# An antibody Fv against the C2 domain of mouse double C2-like domain-containing protein gamma

The antibody covered a mixed surface on the C2 domain of mouse double C2-like domain-containing protein gamma: an acidic loop, the adjoining strands, a short helix and a proline-bearing loop near the C-terminus.

Target sequence: ALGTLEFTLLFDEDNSALHCTAHRAKGLKPPAAGSVDTYVKANLLPGASKASQLRTRTVRGTREPVWEETLTYHGFTCQDAGRKTLRLCVCEDSRLRRRRRGPPLGELRVPLRKLVPNRARSFDICL

Starting antibody: VH: QVQLVQSGAEVKKPGSSVKVSCKASGGNFELYPISWVRQAPGQGLEYLGEVFVGKGIPNYNKKFKGRVTITADKSTSTAYMELSSLRSEDTAVYYCARAGDVDDPEQQRQYYWGQGTMVTVSS VL: DVVMTQSPLSLPVTLGQPASISCRSSQSLQLSEGTNSLNWFQQRPGQSPRRLIYKASNRVSGVPDRFSGSGSGTDFTLKISRVEAEDVGVYYCMQHMQLPKTFGQGTKLEIK

Here is the predicted structure of the unmutated complex.
């Protein structure tokens, strides 16, 4: 078990926007002992790029981070909802200059085709 | 309670540019895009594009690629649409519009329009 | 782009009688969850448009119940059960399945 991530999705159909609010994570298991600095990274698949990637700010010093930060994809259409999957990753923010970012602490994928426009849907899922 | 008030009518020469303003009141200007739609005399509605004010990422109708720029000024709650290289067929009423706040029960599924701005392109 | 085709383009109607306006899209507007990304707008003479119907069949708050929408996929209909004098204007369907949003040509409703 890599922990859980709580988030809410809202497809704002009239405004062509997908809002993803990253609430909190619990029970994170970092590779190294101790506390961890983390952020949530989001991609829409297929077709993700570095330019289209979204992330939260980093929350420091906890394995139970609370972000409460909304990541918004603009130009998100009904067609995209039928075709795309949201990938969320909980990532460690490296503090060492020469150390590259390692693999995510956990990730999940949510197909978007089942979202009902204009109805918020909350998730609390194992990573 | 959302209101959109547009700038006044413009007469322009072919080859020039026009910039129409749309001042918003009520609602969360930063969170919701302003769209632009035009209507030539006696004709139907045509979507030009929109921009999300907070991030400034536009989605333009390809028909107007390279000629339309949609921007916003957060401090004045004003959106702008600029159309360049004007032609006589650009003569139209230009509307700004925005959907209601998705989280406000009274605004949900409402669609708010400005009063329209007549742009006449003639030599 | 999704092409929206309305018929008729001109619709003279006697007061109190029903009216029906057809809209066809060049591709399906049905989402996998079953709803349809189709709106109807009314533009009264000299006024800005207003939305009447969203998701093909849902009335916007404040729209009289004599207006109804139906259809799915590529074929949609707006009906007015009993036309009133205030219903004069031009009616547009609009898809928002994908950007750019596109409108039908409009149907001008007039009283005979």
């Amino acid at each position: 078990a890599l922990g859980t991530l709580e988030f809410t999705l809202l497809f704002d159909e009239d405004n062509s926007a997908l809002h993803c609010t990253a609430h909190r994570a619990k029970g994170l298991k970092p590779p190294a002992a101790g506390s961890v600095d983390t952020y949530v990274k989001a991609n829409l698949l297929p077709g993700a790029s570095k330019a289209s990637q979204l992330r939260t700010r980093t929350v420091r010093g906890t394995r139970e981070p609370v972000w409460e930060e909304t990541l918004t994809y603009h130009g998100f259409t009904c067609q995209d909802a039928g075709r795309k999957t949201l990938r969320l990753c909980v990532c460690e923010d490296s503090r060492l200059r020469r150390r590259r970012r390692g693999p995510p602490l956990g990730e999940l994928r949510v197909p978007l085709r089942k979202l009902v426009p204009n109805r918020a849907r909350s998730f609390d899922i194992c990573l | 309670q959302v209101q959109l008030v547009q700038s006044g009518a413009e007469v322009k020469k072919p080859g020039s540019s026009v910039k129409v303003s749309c001042k918003a009141s009520g609602g969360n200007f930063e969170l919701y895009p302003i769209s632009w739609v035009r209507q030539a005399p006696g004709q139907g509605l045509e979507y030009l594009g929109e921009v999300f004010v907070g991030k400034g990422i536009p989605n333009y109708n390809k028909k107007f690629k390279g000629r339309v720029t949609i921007t916003a000024d957060k401090s004045t709650s004003t959106a702008y649409m600029e159309l360049s290289s004007l032609r006589s067929e650009d003569t139209a009423v230009y509307y700004c519009a925005r959907a209601g706040d998705v989280d406000d029960p009274e605004q949900q599924r409402q669609y708010y329009w400005g009063q329209g701005t007549m742009v006449t392109v003639s030599s | 782009d999704v092409v929206m085709t309305q018929s008729p383009l001109s619709l003279p109607v006697t007061l109190g009688q029903p009216a029906s306006i057809s809209c066809r899209s060049s591709q399906s507007l049905q989402l996998s969850e079953g709803t349809n990304s189709l709106n109807w707008f009314q533009q009264r003479p000299g006024q800005s448009p207003r939305r009447l119907i969203y998701k093909a069949s849902n009335r916007v708050s404040g729209v009289p119940d004599r207006f109804s929408g139906s259809g799915s996929g590529t074929d949609f209909t707006l009906k007015i059960s009993r036309v009133e004098a205030e219903d004069v204007g031009v009616y547009y369907c609009m898809q928002h399945m994908q950007l750019p949003k596109t409108f039908g040509q409009g149907t001008k409703l007039e009283i005979k």

All structures were predicted and all binding outcomes inferred from them, with nothing measured. Numbering is sequential along each chain, and antibody residues are marked heavy or light. Each mutant was built on and compared with the reference, the best design up to that point.

## Heavy V102S and heavy R109Y

With heavy V102S and R109Y, predicted binding dropped sharply. In the starting CDR-H3, the valine had rested against target L10, D12 and N118, while the arginine had formed salt bridges with target E13 and D14. The mutant could not be placed reliably on the target. Losing either nonpolar packing or charge pairing might have been responsible, and the starting design remained the reference.

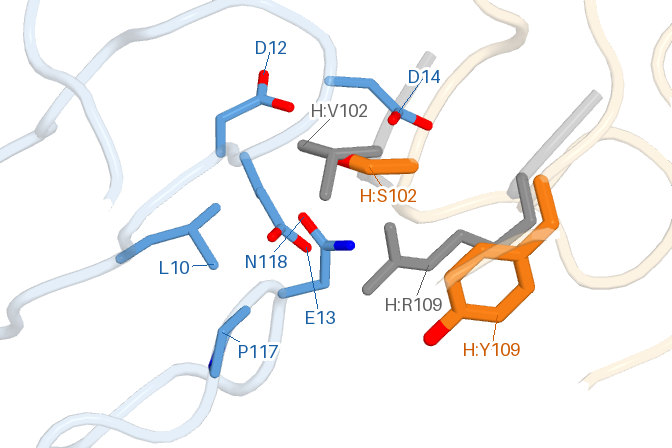
Heavy V102S and R109Y, with old side chains in gray, new ones in orange, and target residues including L10, D12, E13, D14 and N118 in blue. In every panel, a dashed line is a polar contact in that particular model; the text goes by what most predictions agree on, which may be fewer bonds.

## Heavy P33S and light L31F

Once heavy P33S and light L31F were made, the antibody was expected to grip the target more tightly. The proline had leaned on target N15, whereas serine hydrogen-bonded to it through its backbone, plausibly because it has the amide hydrogen that proline lacks. In CDR-L1, phenylalanine kept the leucine's contacts with target C78 and P117 and also reached A81 and R113. Neither mutation could be credited alone, and both were carried forward.

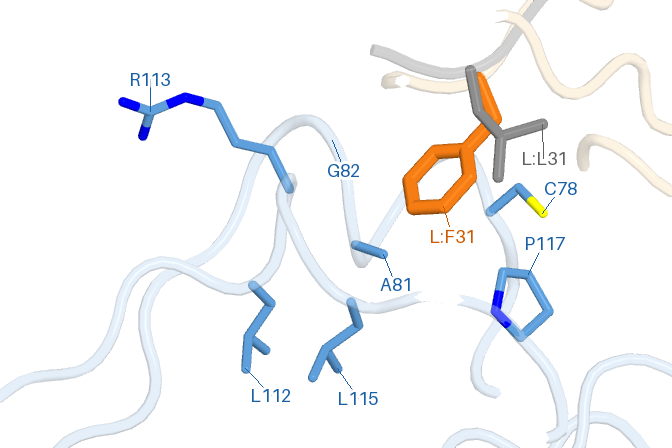
Light L31F among target C78, A81, R113 and P117.

## Heavy V102A

With heavy V102A, the modelled complex was less stable. Valine had spanned target L10, D12 and N118, but alanine only grazed N118. The branched side chain apparently filled a space that a methyl group could not, and valine was retained.

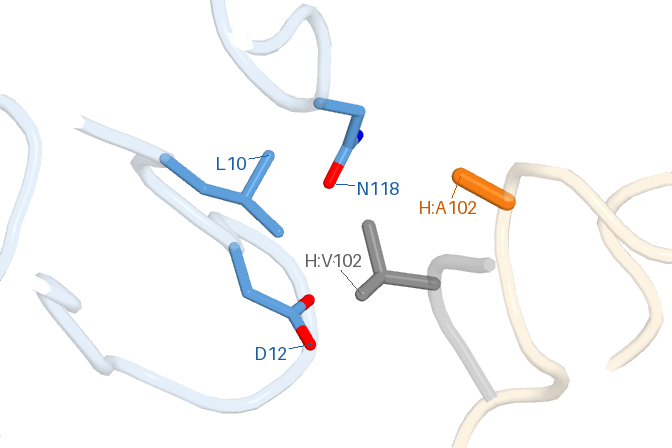
Heavy V102A beside target L10, D12 and N118.

## Heavy L31R

The predicted interface of heavy L31R was about as good as that of the reference. Leucine had brushed target D12, N15 and H19, and arginine settled against H19. This CDR-H1 position seemed peripheral enough to accept either a nonpolar or a charged side chain. The reference did not change.

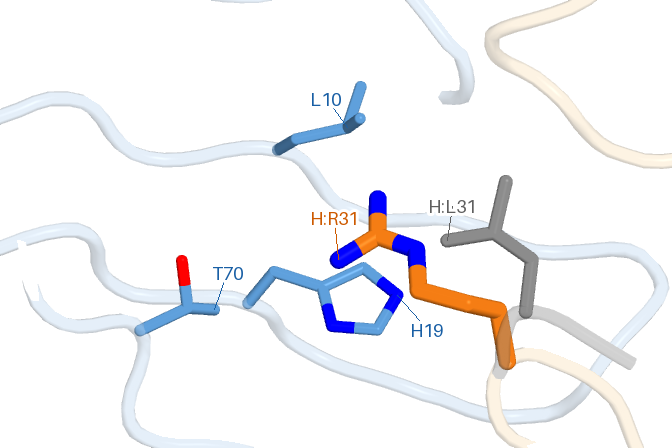
Heavy L31R near target L10, H19 and T70.

## Heavy Y32L and heavy G100E

Calculations indicated that heavy Y32L with G100E strongly disfavored complex formation. Both original residues had only skimmed target N15, and the mutant gave no dependable binding geometry. Glutamate may have crowded the site, altered the CDR-H3 backbone or been repelled by the acidic loop, but its effect was not separated from the leucine's. Neither was kept.

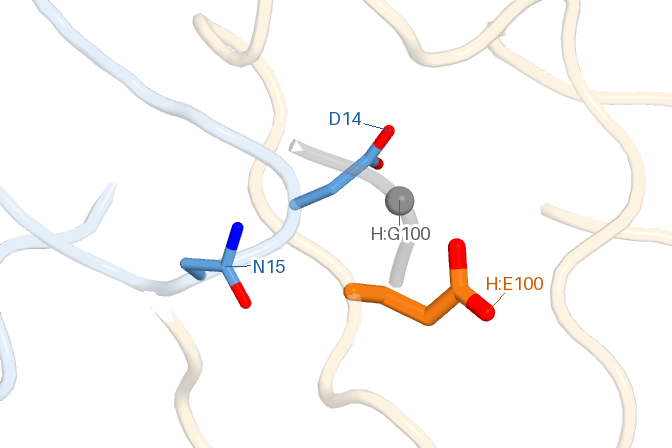
Heavy G100E, laid onto the pose of the reference, beside target D14 and N15.

## Heavy D103F

Heavy D103F raised predicted binding. The aspartate had made no lasting contact with the target, whereas phenylalanine lay against target L10, probably burying nonpolar surface. Removing a negative charge near the acidic loop may also have helped. Elsewhere, heavy E50 and light H96 gained hydrogen bonds to target S16. This mutant became the reference.

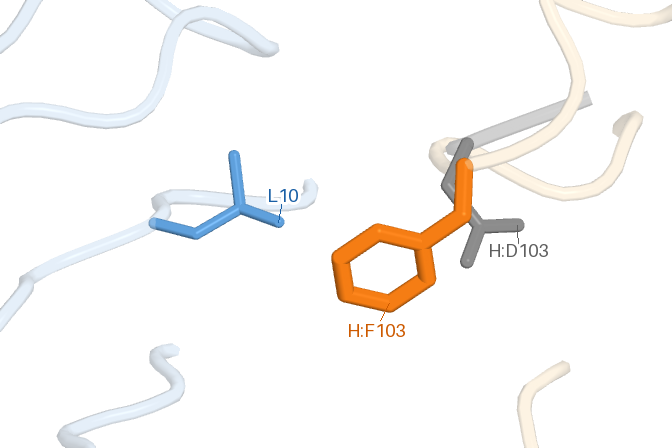
Heavy D103F beside target L10.

## Heavy I57L and light Q98L

After heavy I57L and light Q98L, the antibody was expected to hold the target more loosely. The heavy-chain leucine scarcely reached target H74, against which isoleucine had packed. The light-chain leucine still touched target Q79 but could not reproduce glutamine's hydrogen bond. Heavy R109 also lost its salt bridges to target E13 and D14, suggesting a disturbance beyond the mutated sites. The pair was dropped.

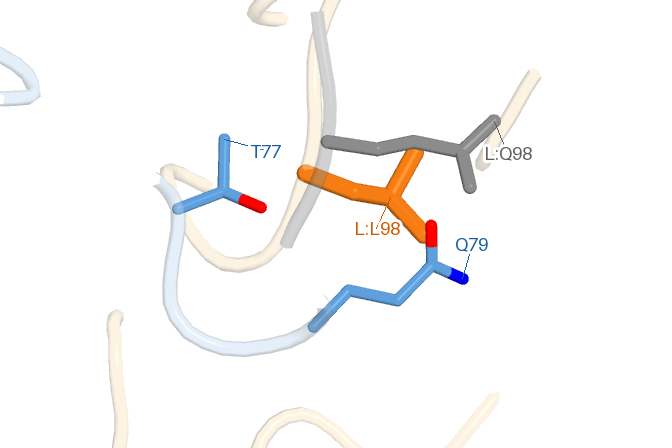
Light Q98L beside target T77 and Q79.

## Heavy K55H and light F31R

Heavy K55H with light F31R made the computed complex less stable. Histidine met target H74 more fully than lysine had. Arginine kept contact with target C78 and P117, reached F11 and hydrogen-bonded to the L115 backbone, but gave up the ring's packing on A81 and R113. Heavy-chain hydrogen bonds to the target N15 backbone and S16 also disappeared. The gains apparently did not repay the losses, and the reference stood.

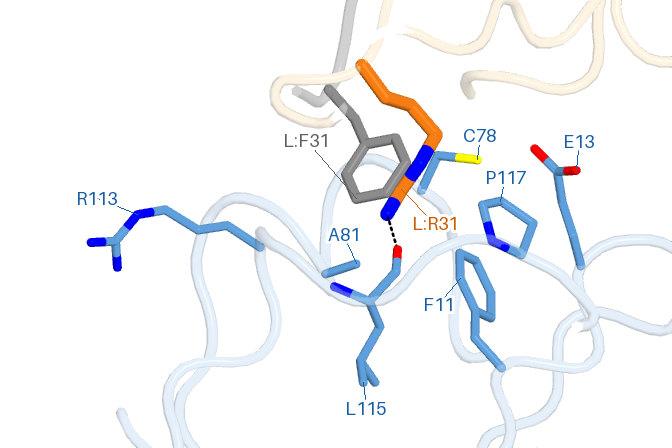
Light F31R among target F11, C78, A81, R113, L115 and P117.

## Heavy Y32M

For heavy Y32M, the modelled interface was likely on a par with the reference. Methionine, like tyrosine, made only glancing contact with target N15, while nearby contacts were both gained and lost. An aromatic ring thus seemed unnecessary here, although the mutation was not adopted.

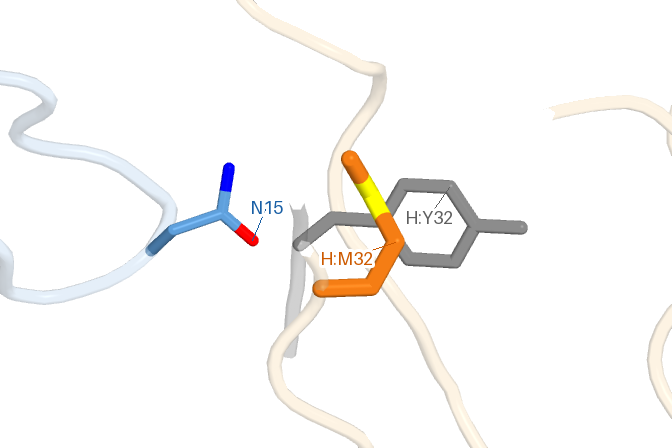
Heavy Y32M near target N15.

## Heavy L31R and light T35Y

In the calculations, heavy L31R with light T35Y favored complex formation. Threonine had touched target P117. Tyrosine preserved that contact and extended to target E13, both packing against it and forming a hydrogen bond. Heavy Q108 also gained a hydrogen bond to target N118.

The arginine, like the leucine before it, only brushed target D12 and N15. Because it had been neutral alone in an earlier reference, tyrosine was the likelier source of the gain. Both mutations were carried forward.

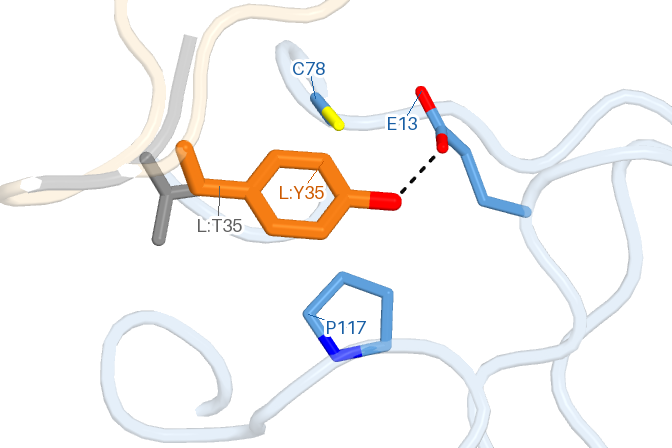
Light T35Y beside target E13, C78 and P117.

## Heavy A99P and light F31Y

With heavy A99P and light F31Y, predicted binding held steady. Proline kept alanine's contact with target D14 and added N15. Tyrosine still rested on target C78, A81 and P117, and it hydrogen-bonded to the backbone of L112, R113 and L115. Those bonds may only have offset the cost of stripping water from the hydroxyl group. The reference was retained.

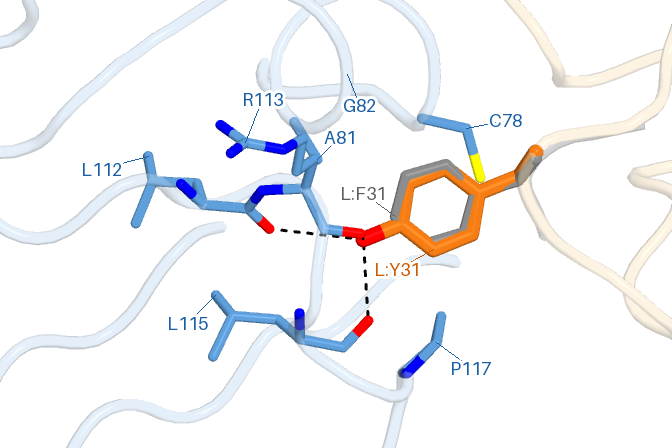
Light F31Y among target C78, A81, L112, R113, L115 and P117.

## Heavy S33N and light Y35N

Once heavy S33N and light Y35N were introduced, the expected grip weakened. The heavy-chain asparagine preserved serine's hydrogen bonds with target N15 and added packing. The light-chain asparagine touched target P117 but no longer engaged E13. This pointed to the value of tyrosine's reach without isolating it, and both mutations were set aside.

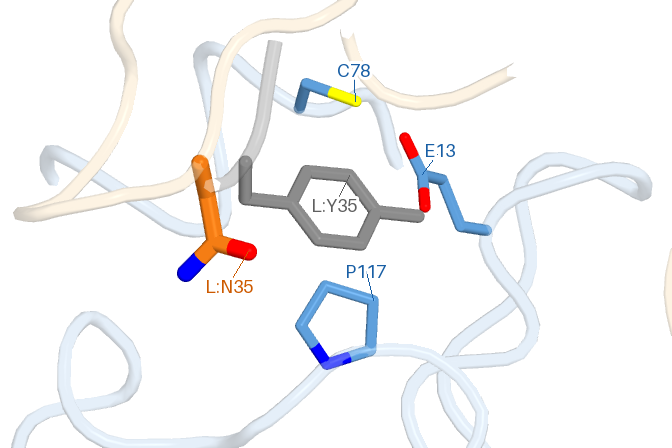
Light Y35N near target E13, C78 and P117.

## Light F31E and light Y35F

With light F31E and Y35F, the predicted complex was far less stable. Of the original ring's partners, glutamate retained only target C78. Light F35, lacking the hydroxyl, left target E13 and P117 for V116, and light H96 lost contacts with target E13 and D14. A charge in a largely nonpolar site and a missing hydrogen bond could both have contributed. Neither mutation was kept.

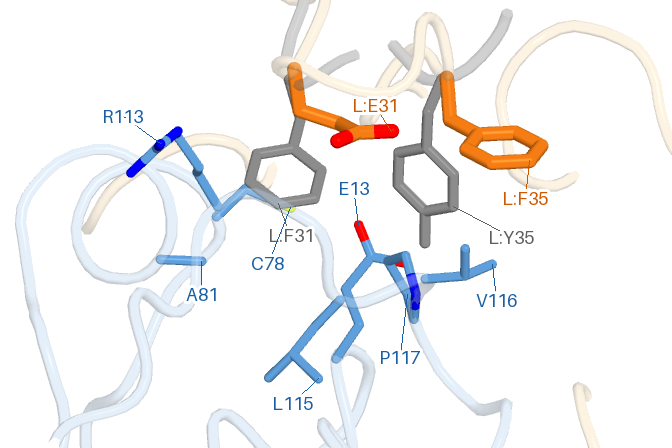
Light F31E and Y35F with target E13, C78, A81, R113, V116 and P117.

## Heavy Q108K and light F31N

The computed interface for heavy Q108K with light F31N was likely worse than that of the reference. Lysine lost glutamine's hydrogen bond to target N118 and found no consistent partner. Asparagine touched only target C78, presumably being too small and polar to replace the ring. Heavy R109 and light Y35 also let go of target E13. The reference stayed in place.

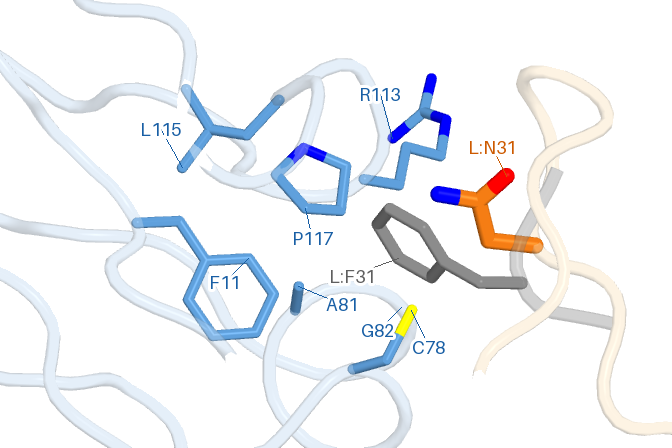
Light F31N among target C78, A81, R113 and P117.

## Light S37Y

Calculations indicated that light S37Y strongly disfavored binding. Serine had hydrogen-bonded to target E13, whereas tyrosine pressed against E13 and C78 without that bond. Heavy-chain hydrogen bonds to target S16 and N118 were lost as well, suggesting that the bulky ring shifted the fit. Serine was retained.

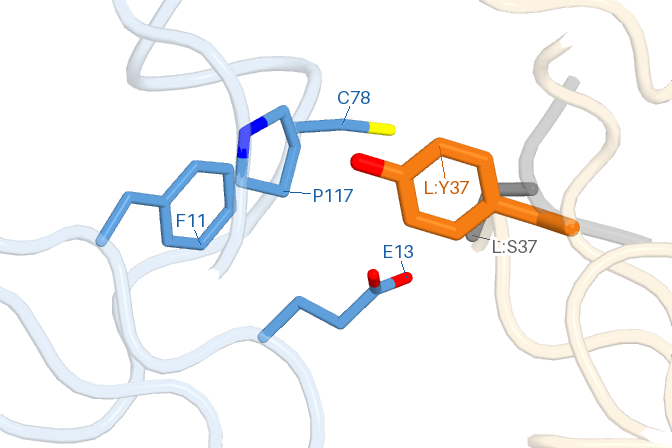
Light S37Y among target F11, E13, C78 and P117.

## Heavy L31R, P33S and D103F with light L31F and T35Y

The best design combined these mutations and was predicted to bind far better than the starting antibody, with a confidently modelled interface.

Final antibody: VH: QVQLVQSGAEVKKPGSSVKVSCKASGGNFERYSISWVRQAPGQGLEYLGEVFVGKGIPNYNKKFKGRVTITADKSTSTAYMELSSLRSEDTAVYYCARAGDVFDPEQQRQYYWGQGTMVTVSS VL: DVVMTQSPLSLPVTLGQPASISCRSSQSLQFSEGYNSLNWFQQRPGQSPRRLIYKASNRVSGVPDRFSGSGSGTDFTLKISRVEAEDVGVYYCMQHMQLPKTFGQGTKLEIK

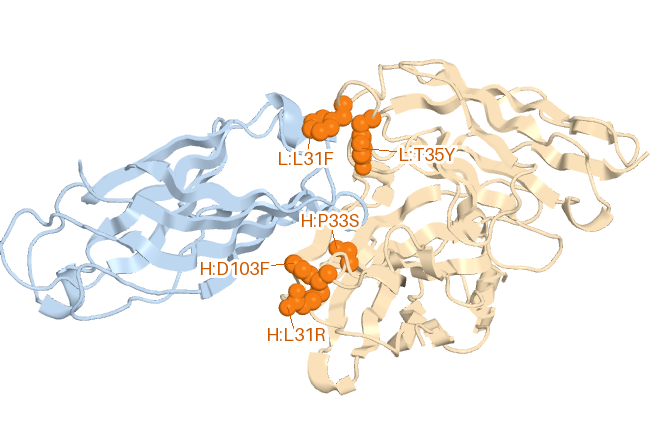
The final complex, with the target in pale blue, the antibody in pale orange and side chains that differ from the start as orange spheres.

## What the predictions favored

At the acidic loop, the predictions favored positive charge and well-placed hydrogen bonds. Heavy R109 paired with target E13 and D14, and light R51 with D14. Target E13 also accepted hydrogen bonds from the long light Y35 and the small light S37. Heavy S33 and G100 engaged target N15 through their backbones, while heavy E50 and light H96 bonded to target S16.

Around this polar center, they favored nonpolar packing: a branched heavy V102 and an aromatic heavy F103 over target L10, and phenylalanine or tyrosine at light 31 between target C78 and P117. Heavy F52 and I57 covered target H74, and light M97 and Q98 added hydrogen bonds with target Q79. Heavy 31 and 32 tolerated the single mutations tried.

The clearest changes to avoid were shrinking heavy V102 and placing a bulky ring at light 37. Paired mutants argued less directly against charged or small polar residues at light 31, glutamate at heavy 100, and replacing heavy R109, light Y35, or heavy I57 together with light Q98.